User: What is the target, and where is its site?

Model: It is a DUF4258 domain-containing protein from Roseateles. The site spans a positively charged helix, an adjoining strand and an acidic loop. All structures and outcomes here are computed, not measured.

User: The target sequence is: MTFKKFSIPQLERHIRRIVAQPTRVLWTRHAKQRMRQRHVSLEDALECLRKGRIGLPPEVDIPSARLICRLQWYGAARNVQVCVALDDEDPELIVVTVIA

The starting 88-residue minibinder is: MRRKTIKDYKKEYKKELKIFFDLLEKYAKETFGKKAEELTEEEAFKADDFAFDEVKKRVGDKETAYYLNNFNTLYLFDREAYKELMKQ

The first trial makes R2V, E41R and D48N. Binder R2 grazes target E89, E41 rests on target S41, and D48 forms a salt bridge with target K32. Is binding preserved, improved or reduced?

Model: Greatly reduced, in the prediction. No reliable pose emerges. Losing the charge opposite target K32 may matter, though the changes are not separated.

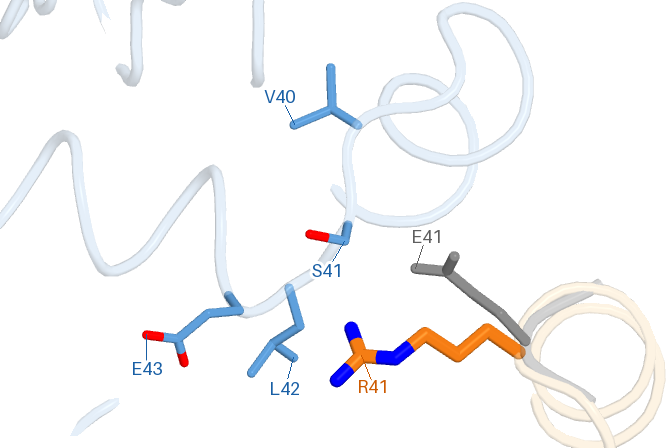
E41R overlaid on the earlier pose near target V40, S41, L42 and E43, with the old side chain gray, the new orange and target residues blue. These views use one predicted model apiece and draw its polar contacts as dashes; the text goes by what most predictions agree on, which may be fewer bonds.

User: Can I order M1Q, D48M and L85Y without losing binding? Besides D48's bridge, M1 brushes target E89 and L85 touches target T23.

Model: No, predicted binding drops sharply. The binder's placement is uncertain, perhaps because methionine cannot pair with target K32's charge.

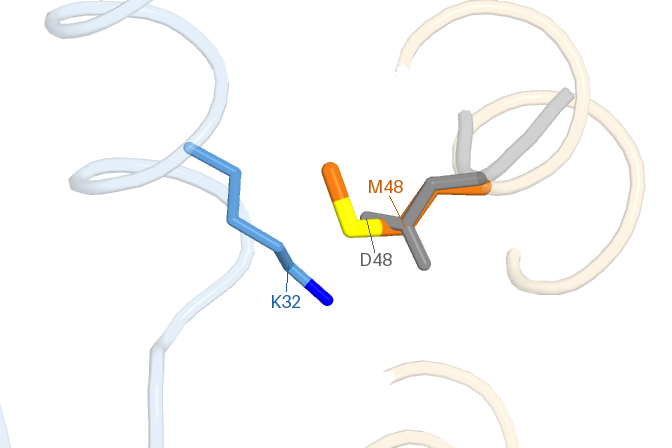
D48M beside target K32.

User: E63 skims target R66, while Y67 lies against target L26 and hydrogen-bonds to target D90. Do E63R and Y67I leave binding better or worse?

Model: Far worse, as modelled, with no dependable pose. Isoleucine lacks tyrosine's reach and hydroxyl, and arginine may repel target R66.

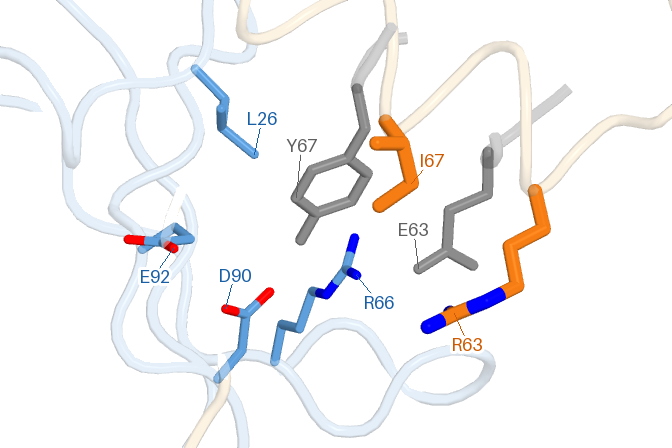
Y67I and E63R overlaid on the earlier pose near target L26, R66, D90 and E92.

User: D48 pairs with target K32, and F52 leans on target R29. Is the D48Q, F52L version a better binder?

Model: No, it is predicted to be much poorer. No convincing complex forms, possibly for want of the acid, the flat ring against arginine, or both.

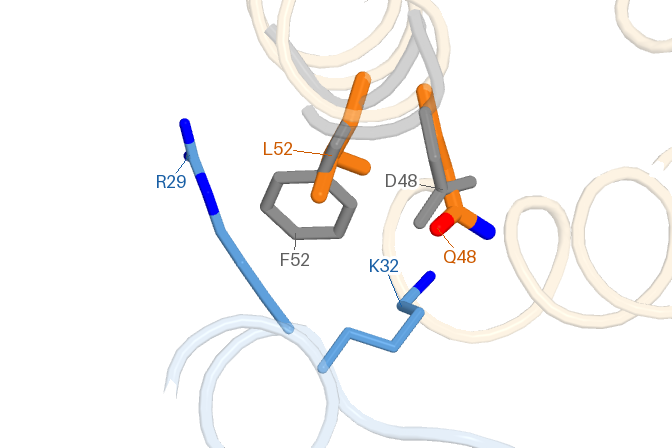
D48Q and F52L overlaid on the earlier pose near target R29 and K32.

User: E42 bridges to target R36, K46 puts a like charge beside that arginine, and F77 contacts target L42. Do E42D, K46Q and F77K give better affinity?

Model: No, far poorer predicted affinity. D42 keeps the bridge, Q46 touches target R36, and K77 still meets target L42. Target T23 trades binder E84 for L74. Putting a charge against leucine is one plausible cost.

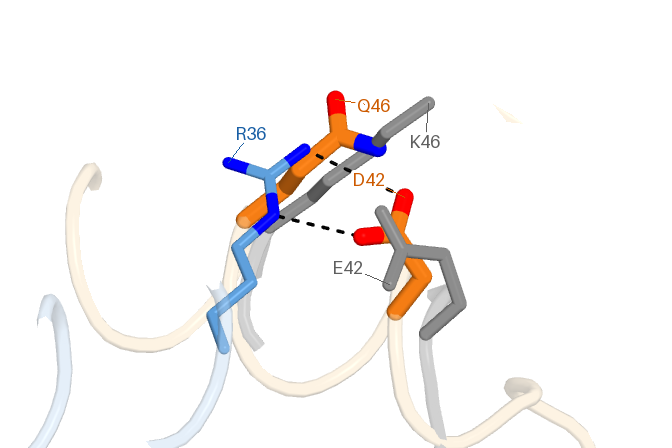
E42D and K46Q beside target R36.

User: E43 has no steady target contact, and E63 only grazes target R66. What happens to binding after E43Q and E63V?

Model: It is predicted to fall steeply. Neither new residue holds a contact. Among shifts elsewhere, binder D49 gains a bridge to target R36 while E42 loses its packing there. The contacts do not explain so large a drop.

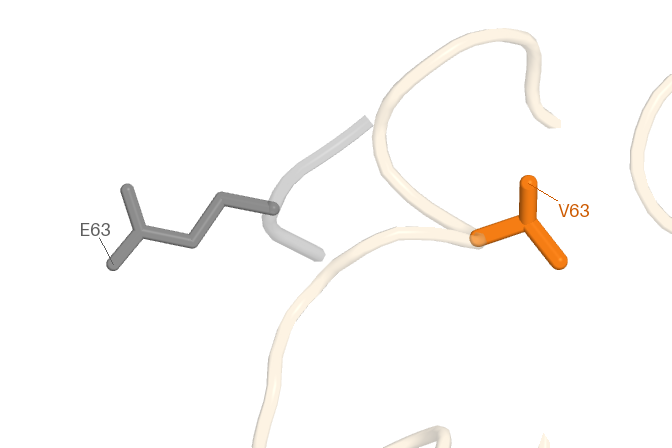
E63V, with the old binder overlaid on the new pose and no target residue close enough to draw.

User: R3 bridges to target D87 and sits by target D90 and R66. T5 touches target P91, and Y66 has no steady partner. Are R3K, T5Y and Y66N safe to order?

Model: No, expect much weaker binding. The pose is unresolved. Changing binder positions 3 and 5 may spoil the fit against the acidic loop.

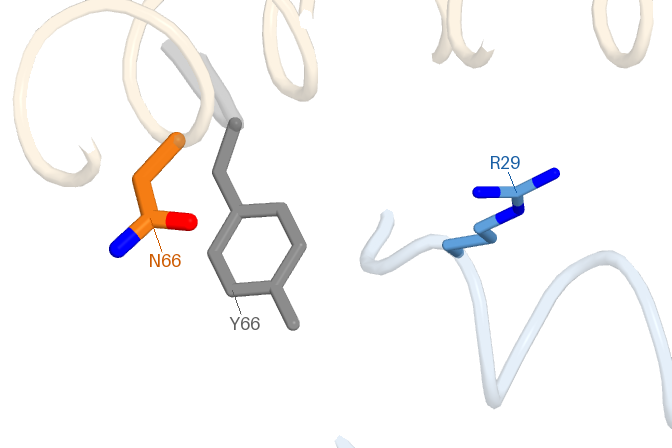
Y66N overlaid on the earlier pose near target R29.

User: E42 and K46 both contact target R36, and Q88 brushes target T23. Is binding better or worse with E42D, K46A and Q88M?

Model: Much worse, by prediction. D42 and M88 make no lasting contact, and A46 scarcely reaches target R36. The shorter side chains probably cover that arginine less well.

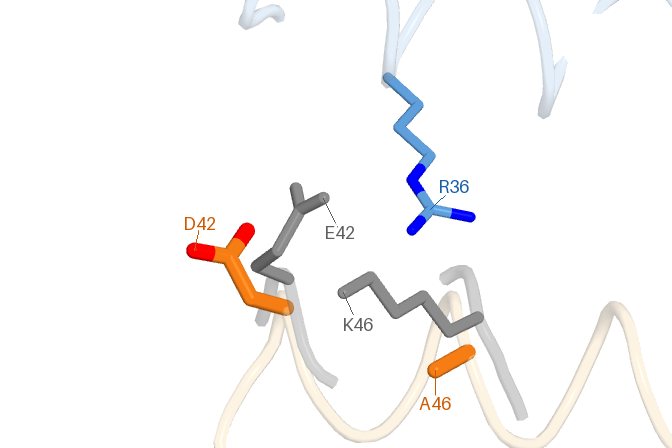
E42D and K46A beside target R36.

User: D49 bridges to target R29, and E63 skims target R66. N70 touches target L26 and hydrogen-bonds to the backbone of target V25 and W27. Do D49Q, E63D and N70W make a better binder?

Model: No, a far poorer one is predicted, in a different pose. Q49 merely touches target R29, D63 nears the like charge of target E92, and W70 lies on target P22, T23 and L42. Tryptophan probably cannot fit where asparagine grips the strand.

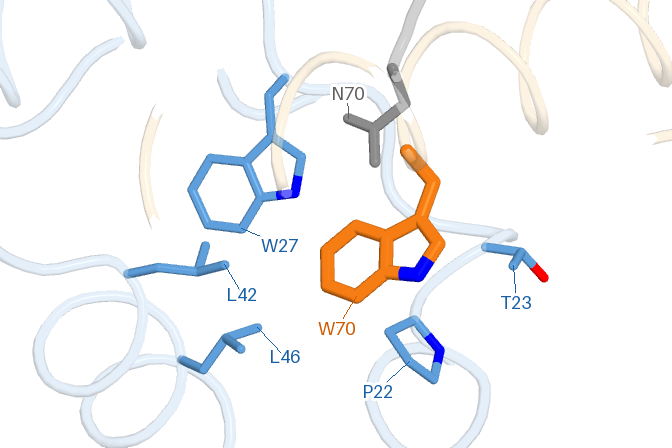
N70W near target P22, T23, W27, L42 and L46, with the old binder overlaid on the new pose.

User: A44 and N72 have no steady target contacts, while K46 sits against target R36. Do A44K, K46E and N72Q raise affinity?

Model: Yes, predicted affinity is better, and this becomes the best design so far. K44 and Q72 have no steady partners, E46 lightly touches target R36, and binder N69 gains a hydrogen bond to target K32. Replacing repulsion with attraction may help, though K46E is not tested alone.

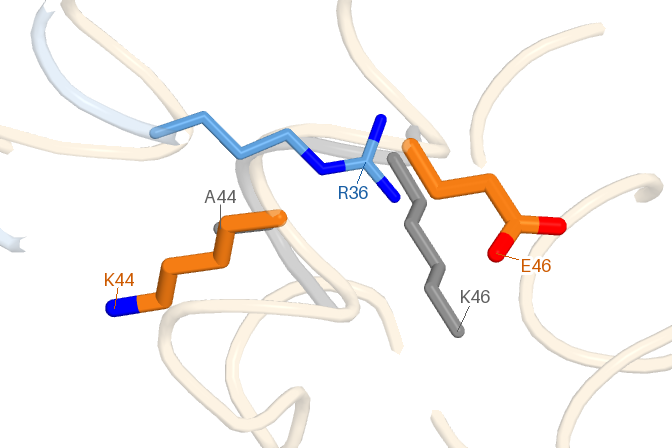
K46E and A44K with target R36.

User: Building on that, do D48Y and E84L preserve, improve or reduce binding? D48 bridges to target K32, and E84 rests on target T23.

Model: They reduce predicted binding severely, leaving no trustworthy pose. A bulky, neutral ring seems a poor substitute for the small acid.

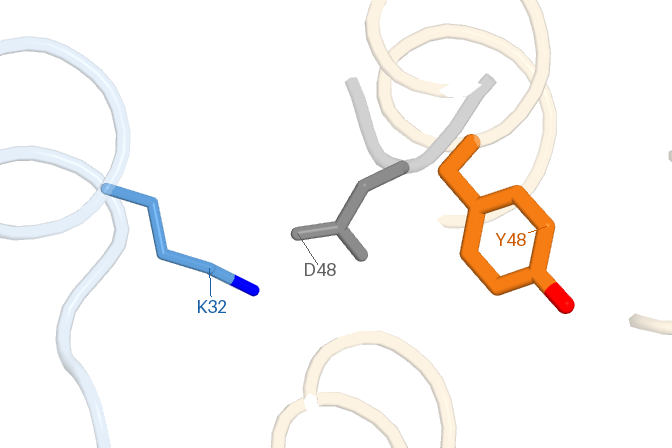
D48Y beside target K32.

User: F45 nestles among target K32, M35 and R36, and F77 meets target L42. Can I order F45L with F77Y without worry?

Model: No, binding is expected to drop heavily. The binder cannot be placed reliably. Leucine offers less surface, and tyrosine adds a hydroxyl at a nonpolar contact, so either could contribute.

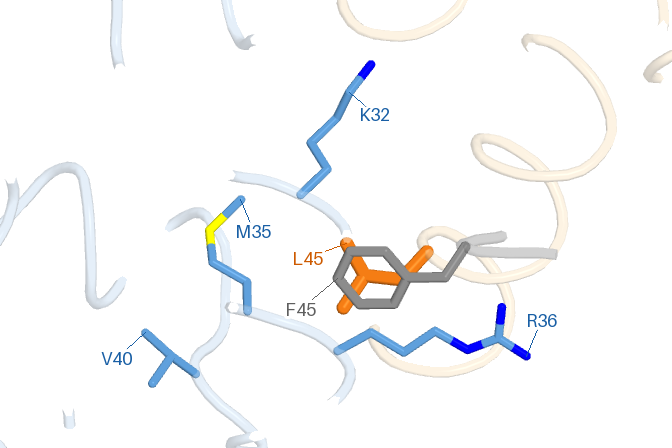
F45L among target K32, M35, R36 and V40.

User: K11 has no steady target contact, while Y66 now lies against target L26 and T28. Do K11E and Y66E leave binding better or worse?

Model: Better, as predicted, and both changes carry forward. E11 stays off the interface, while E66 touches target T28 and hydrogen-bonds to the backbone of target R29. Binder D49 gains a hydrogen bond to target Q33 and I6 meets target E92, though A81 loosens from target P22. The backbone bond and added negative charge plausibly suit this basic helix.

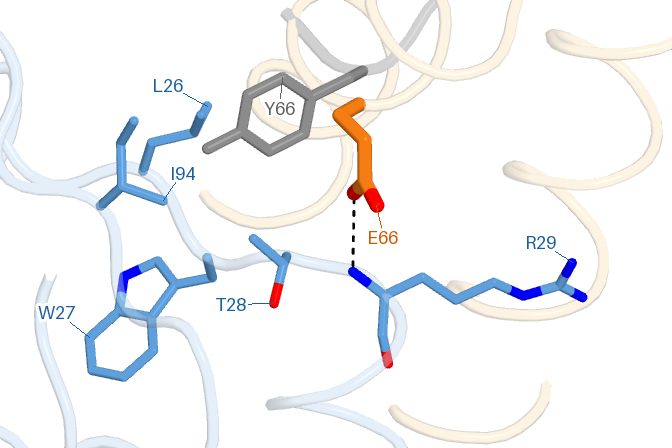
Y66E near target L26, W27, T28, R29 and I94.

User: D48 pairs with target K32, N70 bonds to target W27's backbone, and L74 grazes target P22 and T23. Is the D48E, N70I, L74I version a better binder?

Model: No, it is modelled as much poorer, without a settled pose. Isoleucine's side chain cannot hydrogen-bond to the strand, and glutamate may be too long despite keeping the charge.

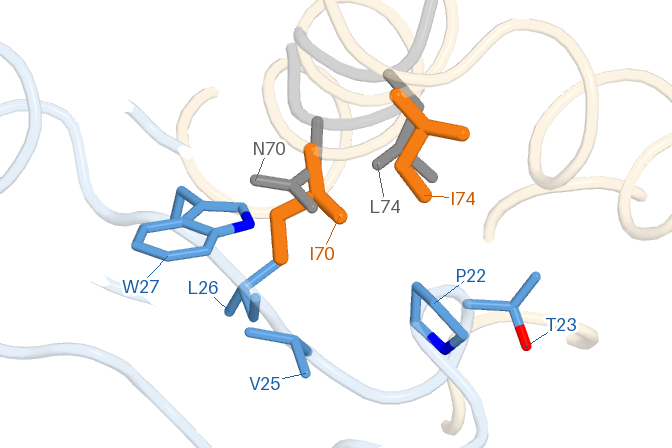
N70I and L74I overlaid on the earlier pose near target P22, T23, V25, L26 and W27.

User: E42 bridges to target R36, F45 contacts target K32, M35 and R36, and D78 brushes target P22 and L42. Do E42Q, F45L and D78E give better affinity?

Model: No, predicted affinity is about equal, so they are not kept. Q42 touches target R36 and H39, L45 retains target M35 and R36, and E78 rests on target P22. New contacts, including binder L74 with target P22 and T23, may offset the losses. Tolerance of F45L here casts suspicion on F77Y earlier, although the backgrounds differ.

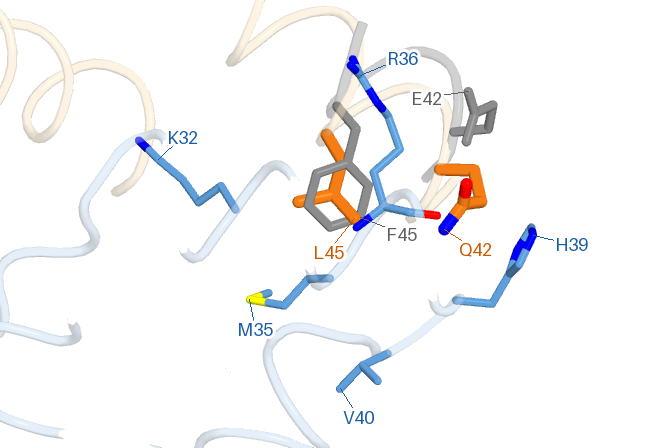
F45L and E42Q near target K32, M35, R36, H39 and V40.

User: D53 bridges to target R29, E66 contacts target T28 and R29, and A81 skims target P22 and T23. How does binding fare with D53H, E66V and A81L?

Model: It is greatly reduced in the prediction, with no credible pose. Removing acids that hold target R29's side chain and backbone is a likely cause.

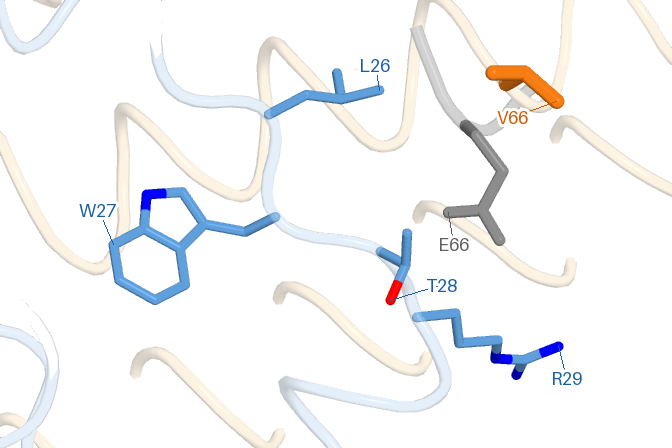
E66V overlaid on the earlier pose near target L26, W27, T28 and R29.

User: Which design is best overall?

Model: The one carrying K11E, A44K, K46E, Y66E and N72Q. It is predicted to bind far better than the start, with a confidently modelled interface: MRRKTIKDYKEEYKKELKIFFDLLEKYAKETFGKKAEELTEEEKFEADDFAFDEVKKRVGDKETAEYLNNFQTLYLFDREAYKELMKQ

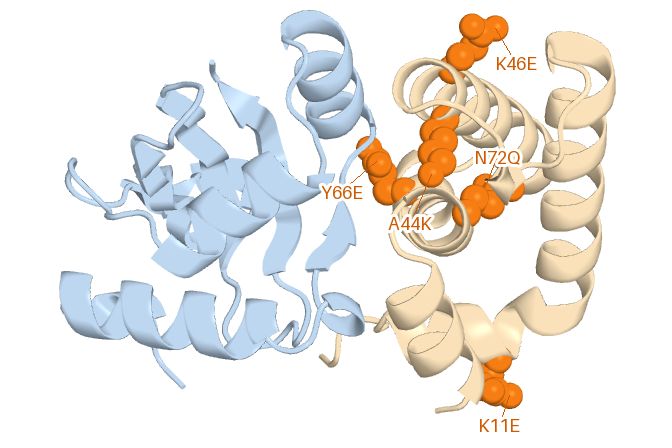
The final complex, with the target pale blue, the binder pale orange and changed side chains as orange spheres.

User: What does this target want from a binder?

Model: The predictions favor acids facing its basic helix: binder D48 at target K32, D49 and D53 at target R29, and E42 and E46 at target R36. They also favor side chains that hydrogen-bond to the target's backbone, as binder N70 and E66 do. Binder F45, F52, Y67 and F77 supply aromatic packing, while R3, T5 and I6 hold the acidic loop.

Leucine at binder position 45 and glutamine at 42 appear tolerable in one combination. The predictions discourage replacing binder D48, shortening E42, putting hydrophobic side chains at 70, or adding polarity at 77. These remain inferences, since every trial combines changes.